Design review of a nanobody against a bacterial GIY-YIG nuclease family protein

Target sequence, possibly one domain of the full protein: MEEIDNLFKSSKFLEGNCSGIYFLFDGNELVYIGKGWNCLLRIAEHTRKDSDKKFTSWNYISINDINEYNRIEKELIKKHNPKYNKTHNNQKDTIQ

Starting binder, a 122-residue nanobody (VHH): QVQLQESGGGLVQAGGSLRLSCAVSGSKVDDLNVDWYRQAPGKQRELVASLNFVGIPSYADSVKGRFTITRDNAKNTVYLQMNSLKPEDTAVYYCHAYDGLPPPGQRPEHYWGQGTQVTVSS

In silico complex, binder last:
Amino acid sequence: MEEIDNLFKSSKFLEGNCSGIYFLFDGNELVYIGKGWNCLLRIAEHTRKDSDKKFTSWNYISINDINEYNRIEKELIKKHNPKYNKTHNNQKDTIQ
Amino acid sequence: QVQLQESGGGLVQAGGSLRLSCAVSGSKVDDLNVDWYRQAPGKQRELVASLNFVGIPSYADSVKGRFTITRDNAKNTVYLQMNSLKPEDTAVYYCHAYDGLPPPGQRPEHYWGQGTQVTVSS
Repeated sequence: MEEIDNLFKSSKFLEGNCSGIYFLFDGNELVYIGKGWNCLLRIAEHTRKDSDKKFTSWNYISINDINEYNRIEKELIKKHNPKYNKTHNNQKDTIQ
Repeated sequence: QVQLQESGGGLVQAGGSLRLSCAVSGSKVDDLNVDWYRQAPGKQRELVASLNFVGIPSYADSVKGRFTITRDNAKNTVYLQMNSLKPEDTAVYYCHAYDGLPPPGQRPEHYWGQGTQVTVSS
């Protein structure tokens, strides 16, 4: 039972807000900007073999308010015009 | 080359207000995370306020509700509006910036202003 107690004490809480804006990079190039209530889930979906986005790294910024990250994502896409936001993407990636 | 130039410091009575400016050259201000730090004599430099490159502010607990960080992209300038000033706010205030979207795995270059003195008399 001491091993289970130690695991419990060292375990990580499933918390930390990951809603907001995420960014995909191919090398040094910003290639996609997306949003979601769970940016980590959204990024993981882009790693699927059937994804049409090639990227090597990612990051995200937590933004709690959905109206804020919806607005900011549009502004960032307009400002940076990443290639995967303009060539094929008529729909935003959305997960309920 | 990114350069930061602070202004707006001075002497003010307790309870008064002051607005600091950080003019940015060599980059667009909305490409940067911009912070205000302060350092009183004999104290460690401390973070006061931040505005990340997407425009979301954060504040040290000691200044929440009294200080407001904003930016004006047309003037390429970040402001720190300081209200309800207290003698303990007396310090040199520094503007600090670094790239908002640096290449992953690379440390962003950090830029500092020269500092501007704020003195709050009781």

The site on the target combines a strand surface (Phe23, Phe25, Leu30, Ser57, Trp58, Asn59 and Ile61), a helical surface (Ile72, Leu76, Lys79 and His80) and the loop residues Gly27, Asn28 and Ile63. Residues are numbered sequentially along each chain, with no antibody numbering scheme. Every structure and every effect on binding described here comes from computation, not from experiment.

In the starting model, the binder's CDR1 residues Asp30 and Asp31 form salt bridges with target Lys79, and Asp30 adds a backbone hydrogen bond to it. In CDR2, Phe53 rests on target Phe23 and Ile61, Val54 on Ile61, Ile72 and Leu76, and Ile56 on Ile63 and Ile72. In CDR3, Leu101 meets target Phe23, Pro103 meets Asn28, and Pro104 lies against Phe25 and Ser57. Each variant is built on the current lead, the best design up to that point, and compared with it.

1. Under N52I, the interface with the target is predicted to become neither stronger nor weaker. The binder's Asn52, in CDR2, only grazes target Ile61. Isoleucine could in principle suit that nonpolar neighbour, but the variant cannot be placed reliably on the target, so there is no evidence that it does. The starting design remains the current lead.

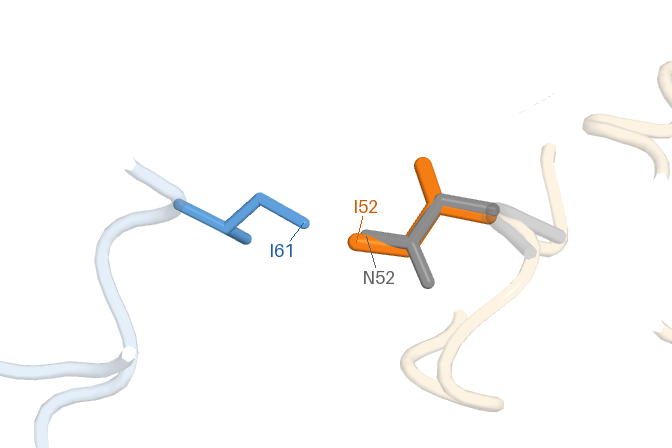
N52I is shown beside target Ile61, with the old side chain in gray, the new one in orange and target residues in blue. The close-ups each come from a single predicted structure, whose polar contacts are dashed; some don't hold up in repeat predictions, and the text doesn't count them.

2. The form combining D31L, F53Q and V54T performs worse than the current lead in the prediction. It removes the charge that binder Asp31 offers to target Lys79, and puts polar groups where Phe53 and Val54 cover target Phe23, Ile61, Ile72 and Leu76. Its binding geometry is unresolved. Any of the three mutations could plausibly be costly, and this variant cannot divide the blame among them.

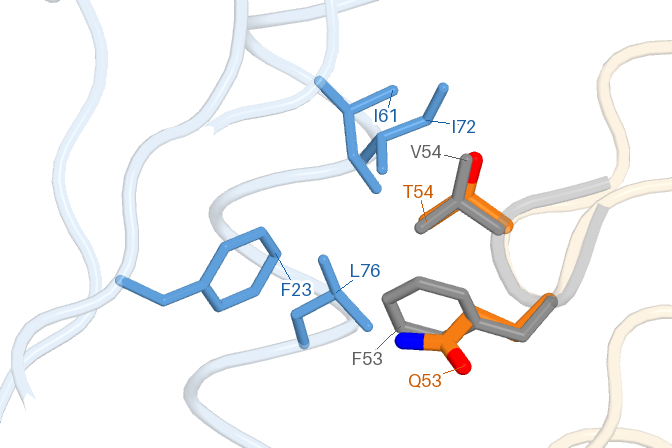
F53Q and V54T are shown near target Phe23, Ile61, Ile72 and Leu76, with the variant laid onto the earlier design's pose.

3. Modelling suggests that, upon D31Q, the binder loses affinity for the target. Glutamine can still form hydrogen bonds, but it is neutral and cannot replace the salt bridge between binder Asp31 and target Lys79. Although the model gives no dependable view of the new contacts, the likely lesson is that polarity alone is not enough here.

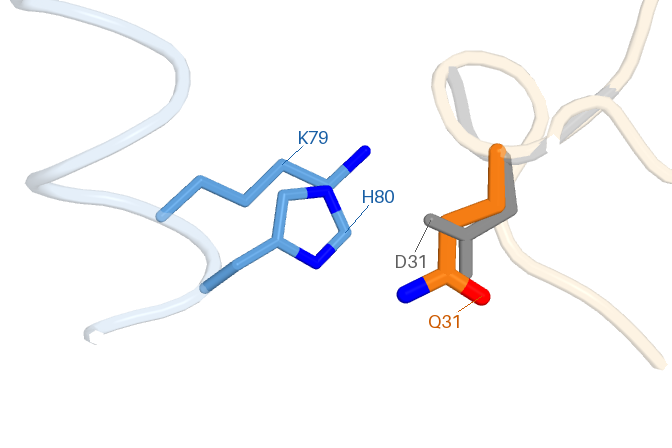
D31Q is shown near target Lys79 and His80, with the variant laid onto the earlier design's pose.

4. Grafting D99R, Q106R and E109I onto the current lead leaves its predicted grip on the target about the same. All three positions are in CDR3, where Asp99 and Glu109 have no lasting contact with the target and Gln106 just brushes target Asn28. The variant's placement is uncertain. So large a shift toward positive charge may pass with little effect because these residues contribute little, though opposing effects could also cancel. The mutations are not kept.

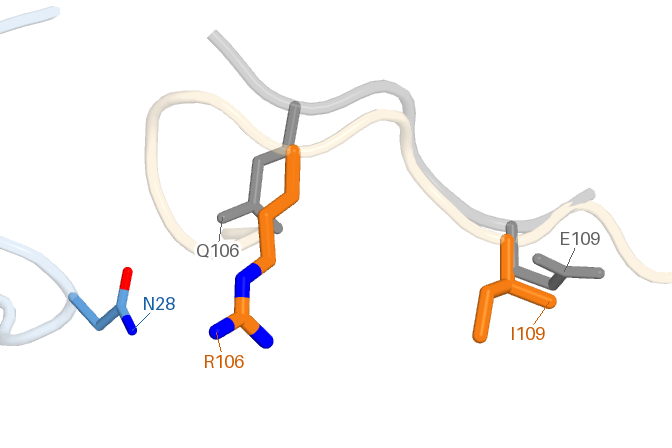
Q106R and E109I are shown with target Asn28.

5. The Q106N variant probably binds the target about equally, according to the model. The binder's side chain becomes one methylene shorter but keeps its amide, and Asn106 skims target Asn28 much as Gln106 does. A conservative change at a marginal contact seems to alter little, and Gln106 stays.

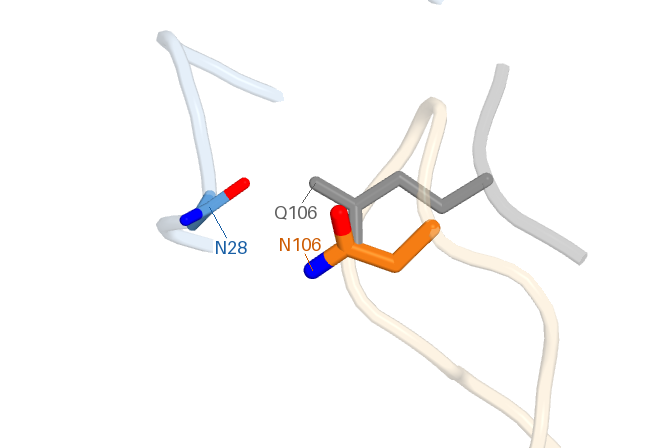
Q106N is shown next to target Asn28.

6. With L101V, the binder is expected to hold the target more loosely. Its Leu101, in CDR3, lies against the ring of target Phe23. Valine is also hydrophobic, but it is shorter and branches closer to the backbone. The variant has no well-defined position on the target, so the idea that valine falls short of the ring is an inference.

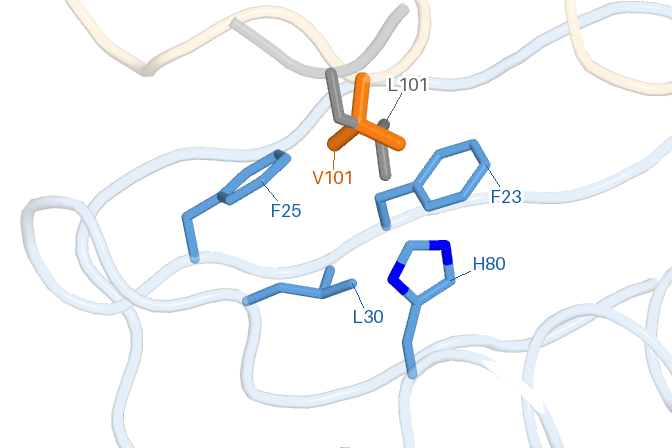
L101V is shown with target Phe23, Phe25, Leu30 and His80.

7. Under V54I, the computed interface becomes weaker. The binder's Val54 sits among target Ile61, Ile72 and Leu76, where the strand and helical surfaces meet. Isoleucine keeps the nonpolar character and adds just one carbon, yet the model finds no trustworthy arrangement for it. The space may already be well filled by valine, leaving little room for more.

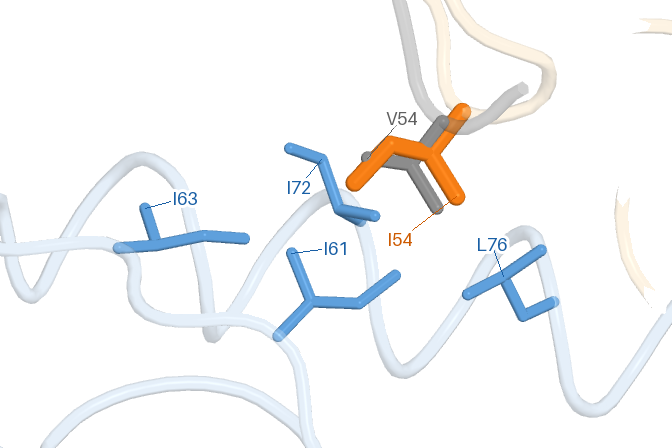
V54I is shown among target Ile61, Ile63, Ile72 and Leu76.

8. Against the target, the F53K form is predicted to perform worse than the current lead. The ring of binder Phe53 covers target Phe23 and Ile61. Lysine exchanges that flat surface for a flexible chain with a charged tip, which is generally costly to bury against nonpolar residues. This is a plausible reason for the loss, though the variant's own contacts cannot be established.

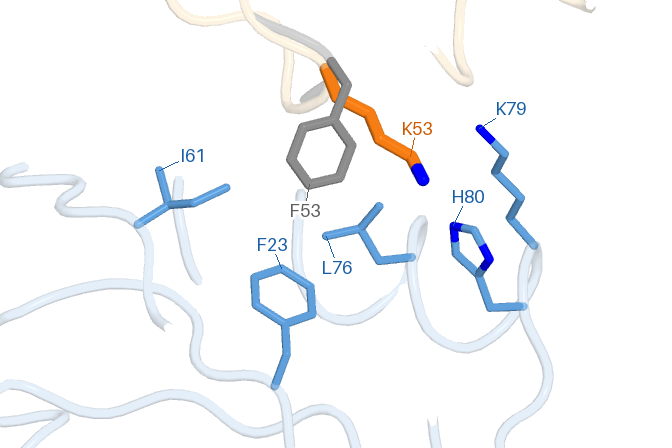
F53K is shown near target Phe23, Ile61, Leu76, Lys79 and His80, with the variant laid onto the earlier design's pose.

9. Modelling indicates that the binder loses affinity upon F53I. Isoleucine keeps binder position 53 hydrophobic, so an unwelcome charge cannot be the explanation here. The complex is poorly determined, but a smaller, branched side chain presumably cannot reproduce the broad contact that phenylalanine makes with target Phe23 and Ile61.

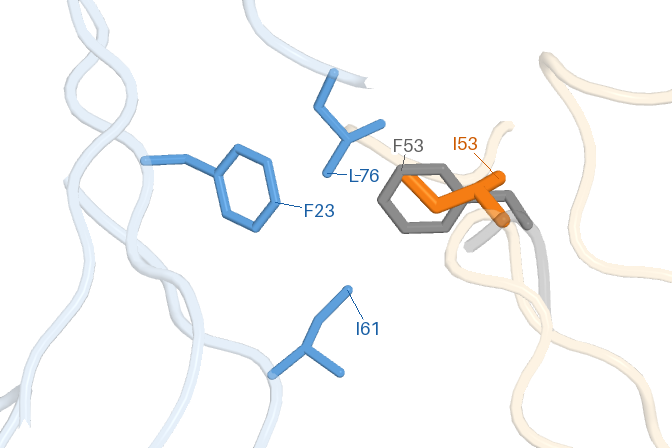
F53I is shown with target Phe23, Ile61 and Leu76.

10. Introducing F53W into the current lead loosens its predicted grip on the target. Tryptophan preserves an aromatic face for target Phe23 and Ile61, but it is larger and carries a polar NH, and no reliable binding mode emerges. Taken with the lysine and isoleucine variants, this suggests that binder position 53 depends on the particular size and shape of phenylalanine.

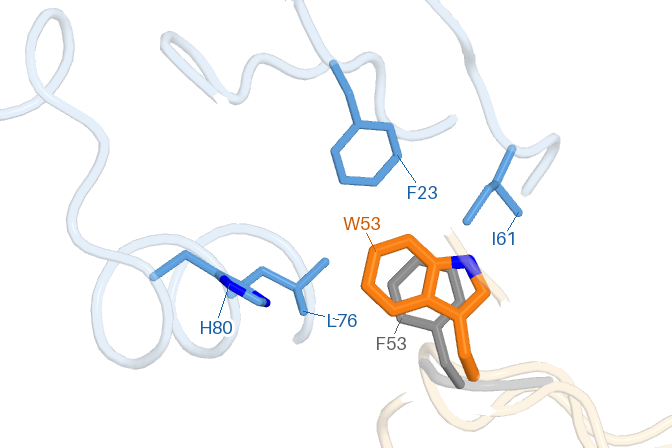
F53W is shown with target Phe23, Ile61, Leu76 and His80.

11. The D31K variant probably binds the target less well, as modelled. It replaces the binder's salt-bridge partner for target Lys79 with another positive charge, and where it would sit is unclear. Repulsion may contribute, but neutral glutamine also fares worse, so the simplest explanation for both is the loss of the aspartate's negative charge.

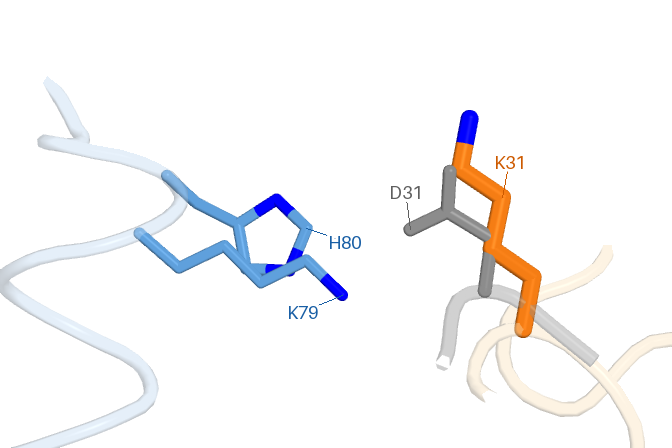
D31K is shown near target Lys79 and His80.

12. With L101S, the binder is predicted to attach more loosely. Serine is small and polar, and offers little to replace the contact between binder Leu101 and target Phe23. The new contacts cannot be read with confidence. Since valine also loses ground, the position appears to need nonpolar bulk with enough reach. The starting design is still the current lead.

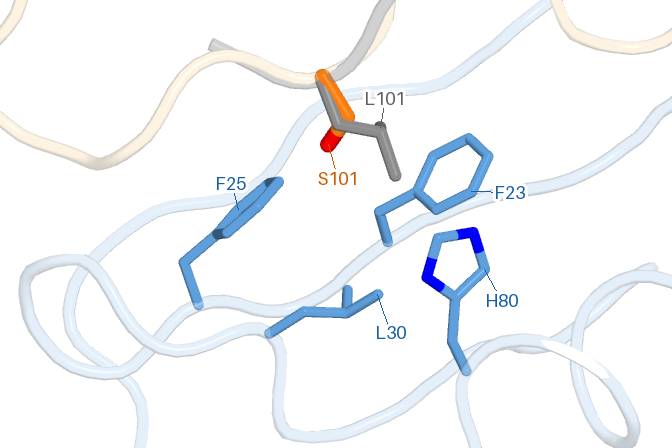
L101S is shown with target Phe23, Phe25, Leu30 and His80, with the variant laid onto the earlier design's pose.

13. Under P102V, the predicted interface with the target becomes stronger. The binder's Pro102 has no persistent target contact, and Val102 only grazes target Phe25. The gains appear in its CDR3 neighbours: Leu101 reaches target His80, Pro103 meets Phe25, and Pro104 meets Trp58. Pro102 begins a run of three prolines, so releasing its backbone constraint may let the loop settle more closely on the target. P102V is carried forward in the current lead.

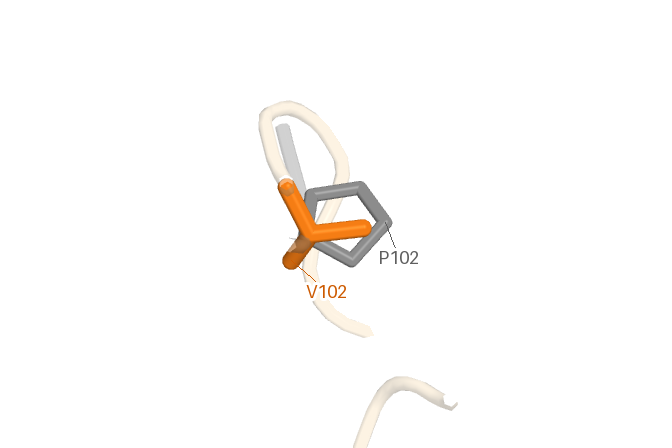
P102V is shown alone, as no target residue is close enough to be drawn.

14. In the prediction, the P104I form performs better than the current lead. In that lead, binder Pro104 lies against target Phe25, Ser57, Trp58 and Asn59. Ile104 keeps the contacts with Trp58 and Asn59 and forms a backbone-to-backbone hydrogen bond with Trp58, while Val102 gains a backbone hydrogen bond to Asn59. Proline has no backbone NH, and isoleucine both supplies one and suits an extended chain, which may help CDR3 pair with the target strand. Elsewhere, binder Asn52 takes over contact with target Ile61 from Phe53 and Val54, and Pro103 leaves target Asn28. The new hydrogen bonds plausibly outweigh these losses, and P104I joins P102V in the current lead.

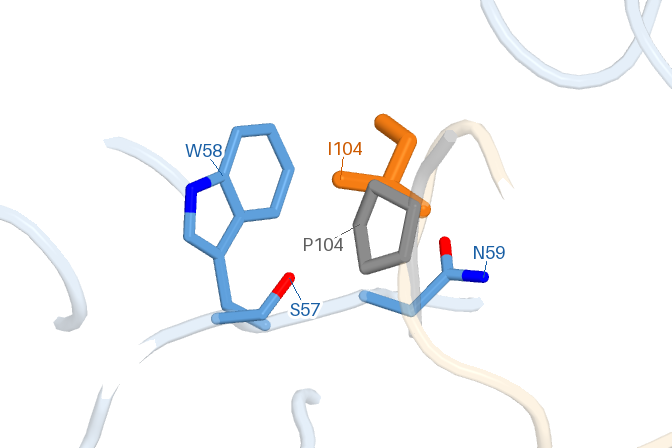
P104I is shown with target Ser57, Trp58 and Asn59, with the old binder laid onto the new pose.

15. Modelling suggests that, upon R107H, the binder retains its affinity for the target. Neither arginine nor histidine at this CDR3 position holds a steady contact, which fits the lack of effect. Binder Phe53 and Val54 return to target Ile61 and Asn52 moves off it, apparently without much consequence. The mutation is not kept.

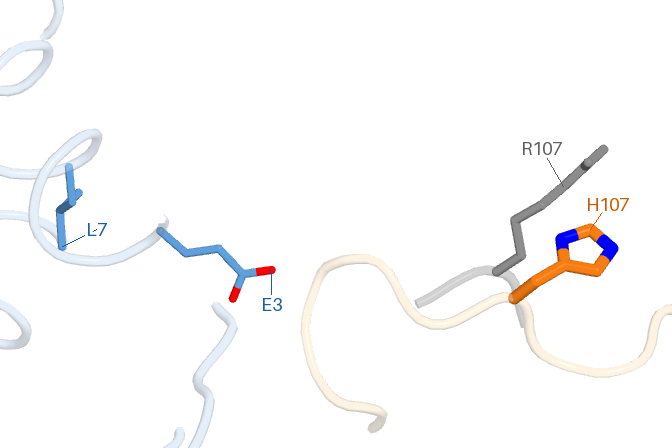
R107H is shown with target Glu3 and Leu7.

16. Grafting D99I, R107Y and H110R onto the current lead improves its predicted grip on the target. None of these CDR3 positions engages the target consistently, before or after mutation. Binder Phe53 and Val54 regain target Ile61 while Asn52 loses it, but the same exchange accompanies R107H without benefit, so the contacts do not explain the gain. An effect on loop shape or charge is possible, and no single mutation can be credited. All three are carried forward.

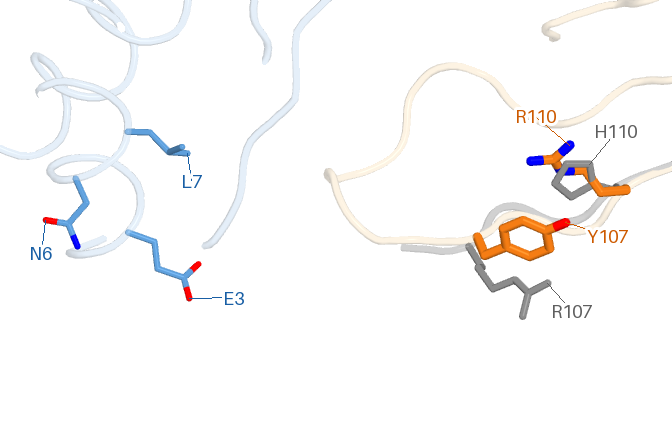
R107Y and H110R are shown with target Glu3, Asn6 and Leu7.

The best design overall carries D99I, P102V, P104I, R107Y and H110R, all in CDR3. It is predicted to bind far better than the starting design, with moderate confidence in the modelled interface.

Final binder sequence: QVQLQESGGGLVQAGGSLRLSCAVSGSKVDDLNVDWYRQAPGKQRELVASLNFVGIPSYADSVKGRFTITRDNAKNTVYLQMNSLKPEDTAVYYCHAYIGLVPIGQYPERYWGQGTQVTVSS

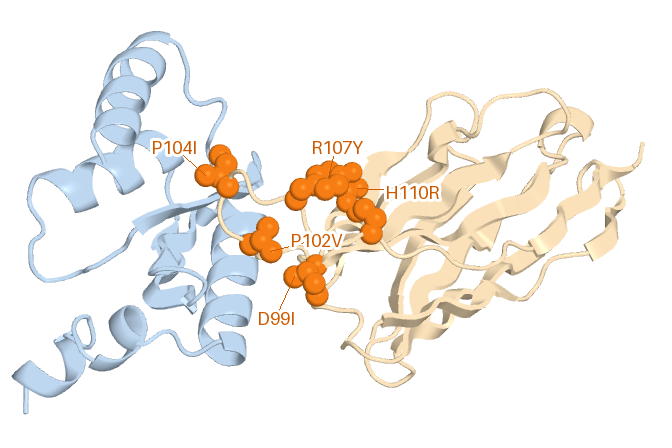
The whole final complex is shown with the target in pale blue, the binder in pale orange and the side chains that differ from the start as orange spheres.

For this target, the predictions favor a binder that combines an acidic contact, a closely fitted hydrophobic patch and backbone pairing with a strand. Target Lys79 takes salt bridges from binder Asp30 and Asp31, and at position 31 aspartate is preferred to glutamine or lysine. Target Phe23, Ile61, Ile72 and Leu76 are covered by binder Phe53 and Val54, which appear to need a phenyl ring and a small branched side chain, respectively. Binder Leu101 supplies the nonpolar reach to target Phe23, Phe25 and His80. Binder Asp30, Ile56 (against target Ile63) and Pro103 (against target Phe25) also belong to the final interface, but their preferences are untested.

Along target Trp58 and Asn59, the predictions favor valine and isoleucine over proline at binder positions 102 and 104, where the backbone forms hydrogen bonds. Binder Gln106 hydrogen-bonds to target Asn28 in the final model, though its value is unproven, and Ile99, Tyr107 and Arg110 are supported only as a set. The changes the predictions argue against are removing the negative charge at binder position 31, replacing Phe53 with a charged, smaller or larger residue, enlarging Val54 and shortening Leu101.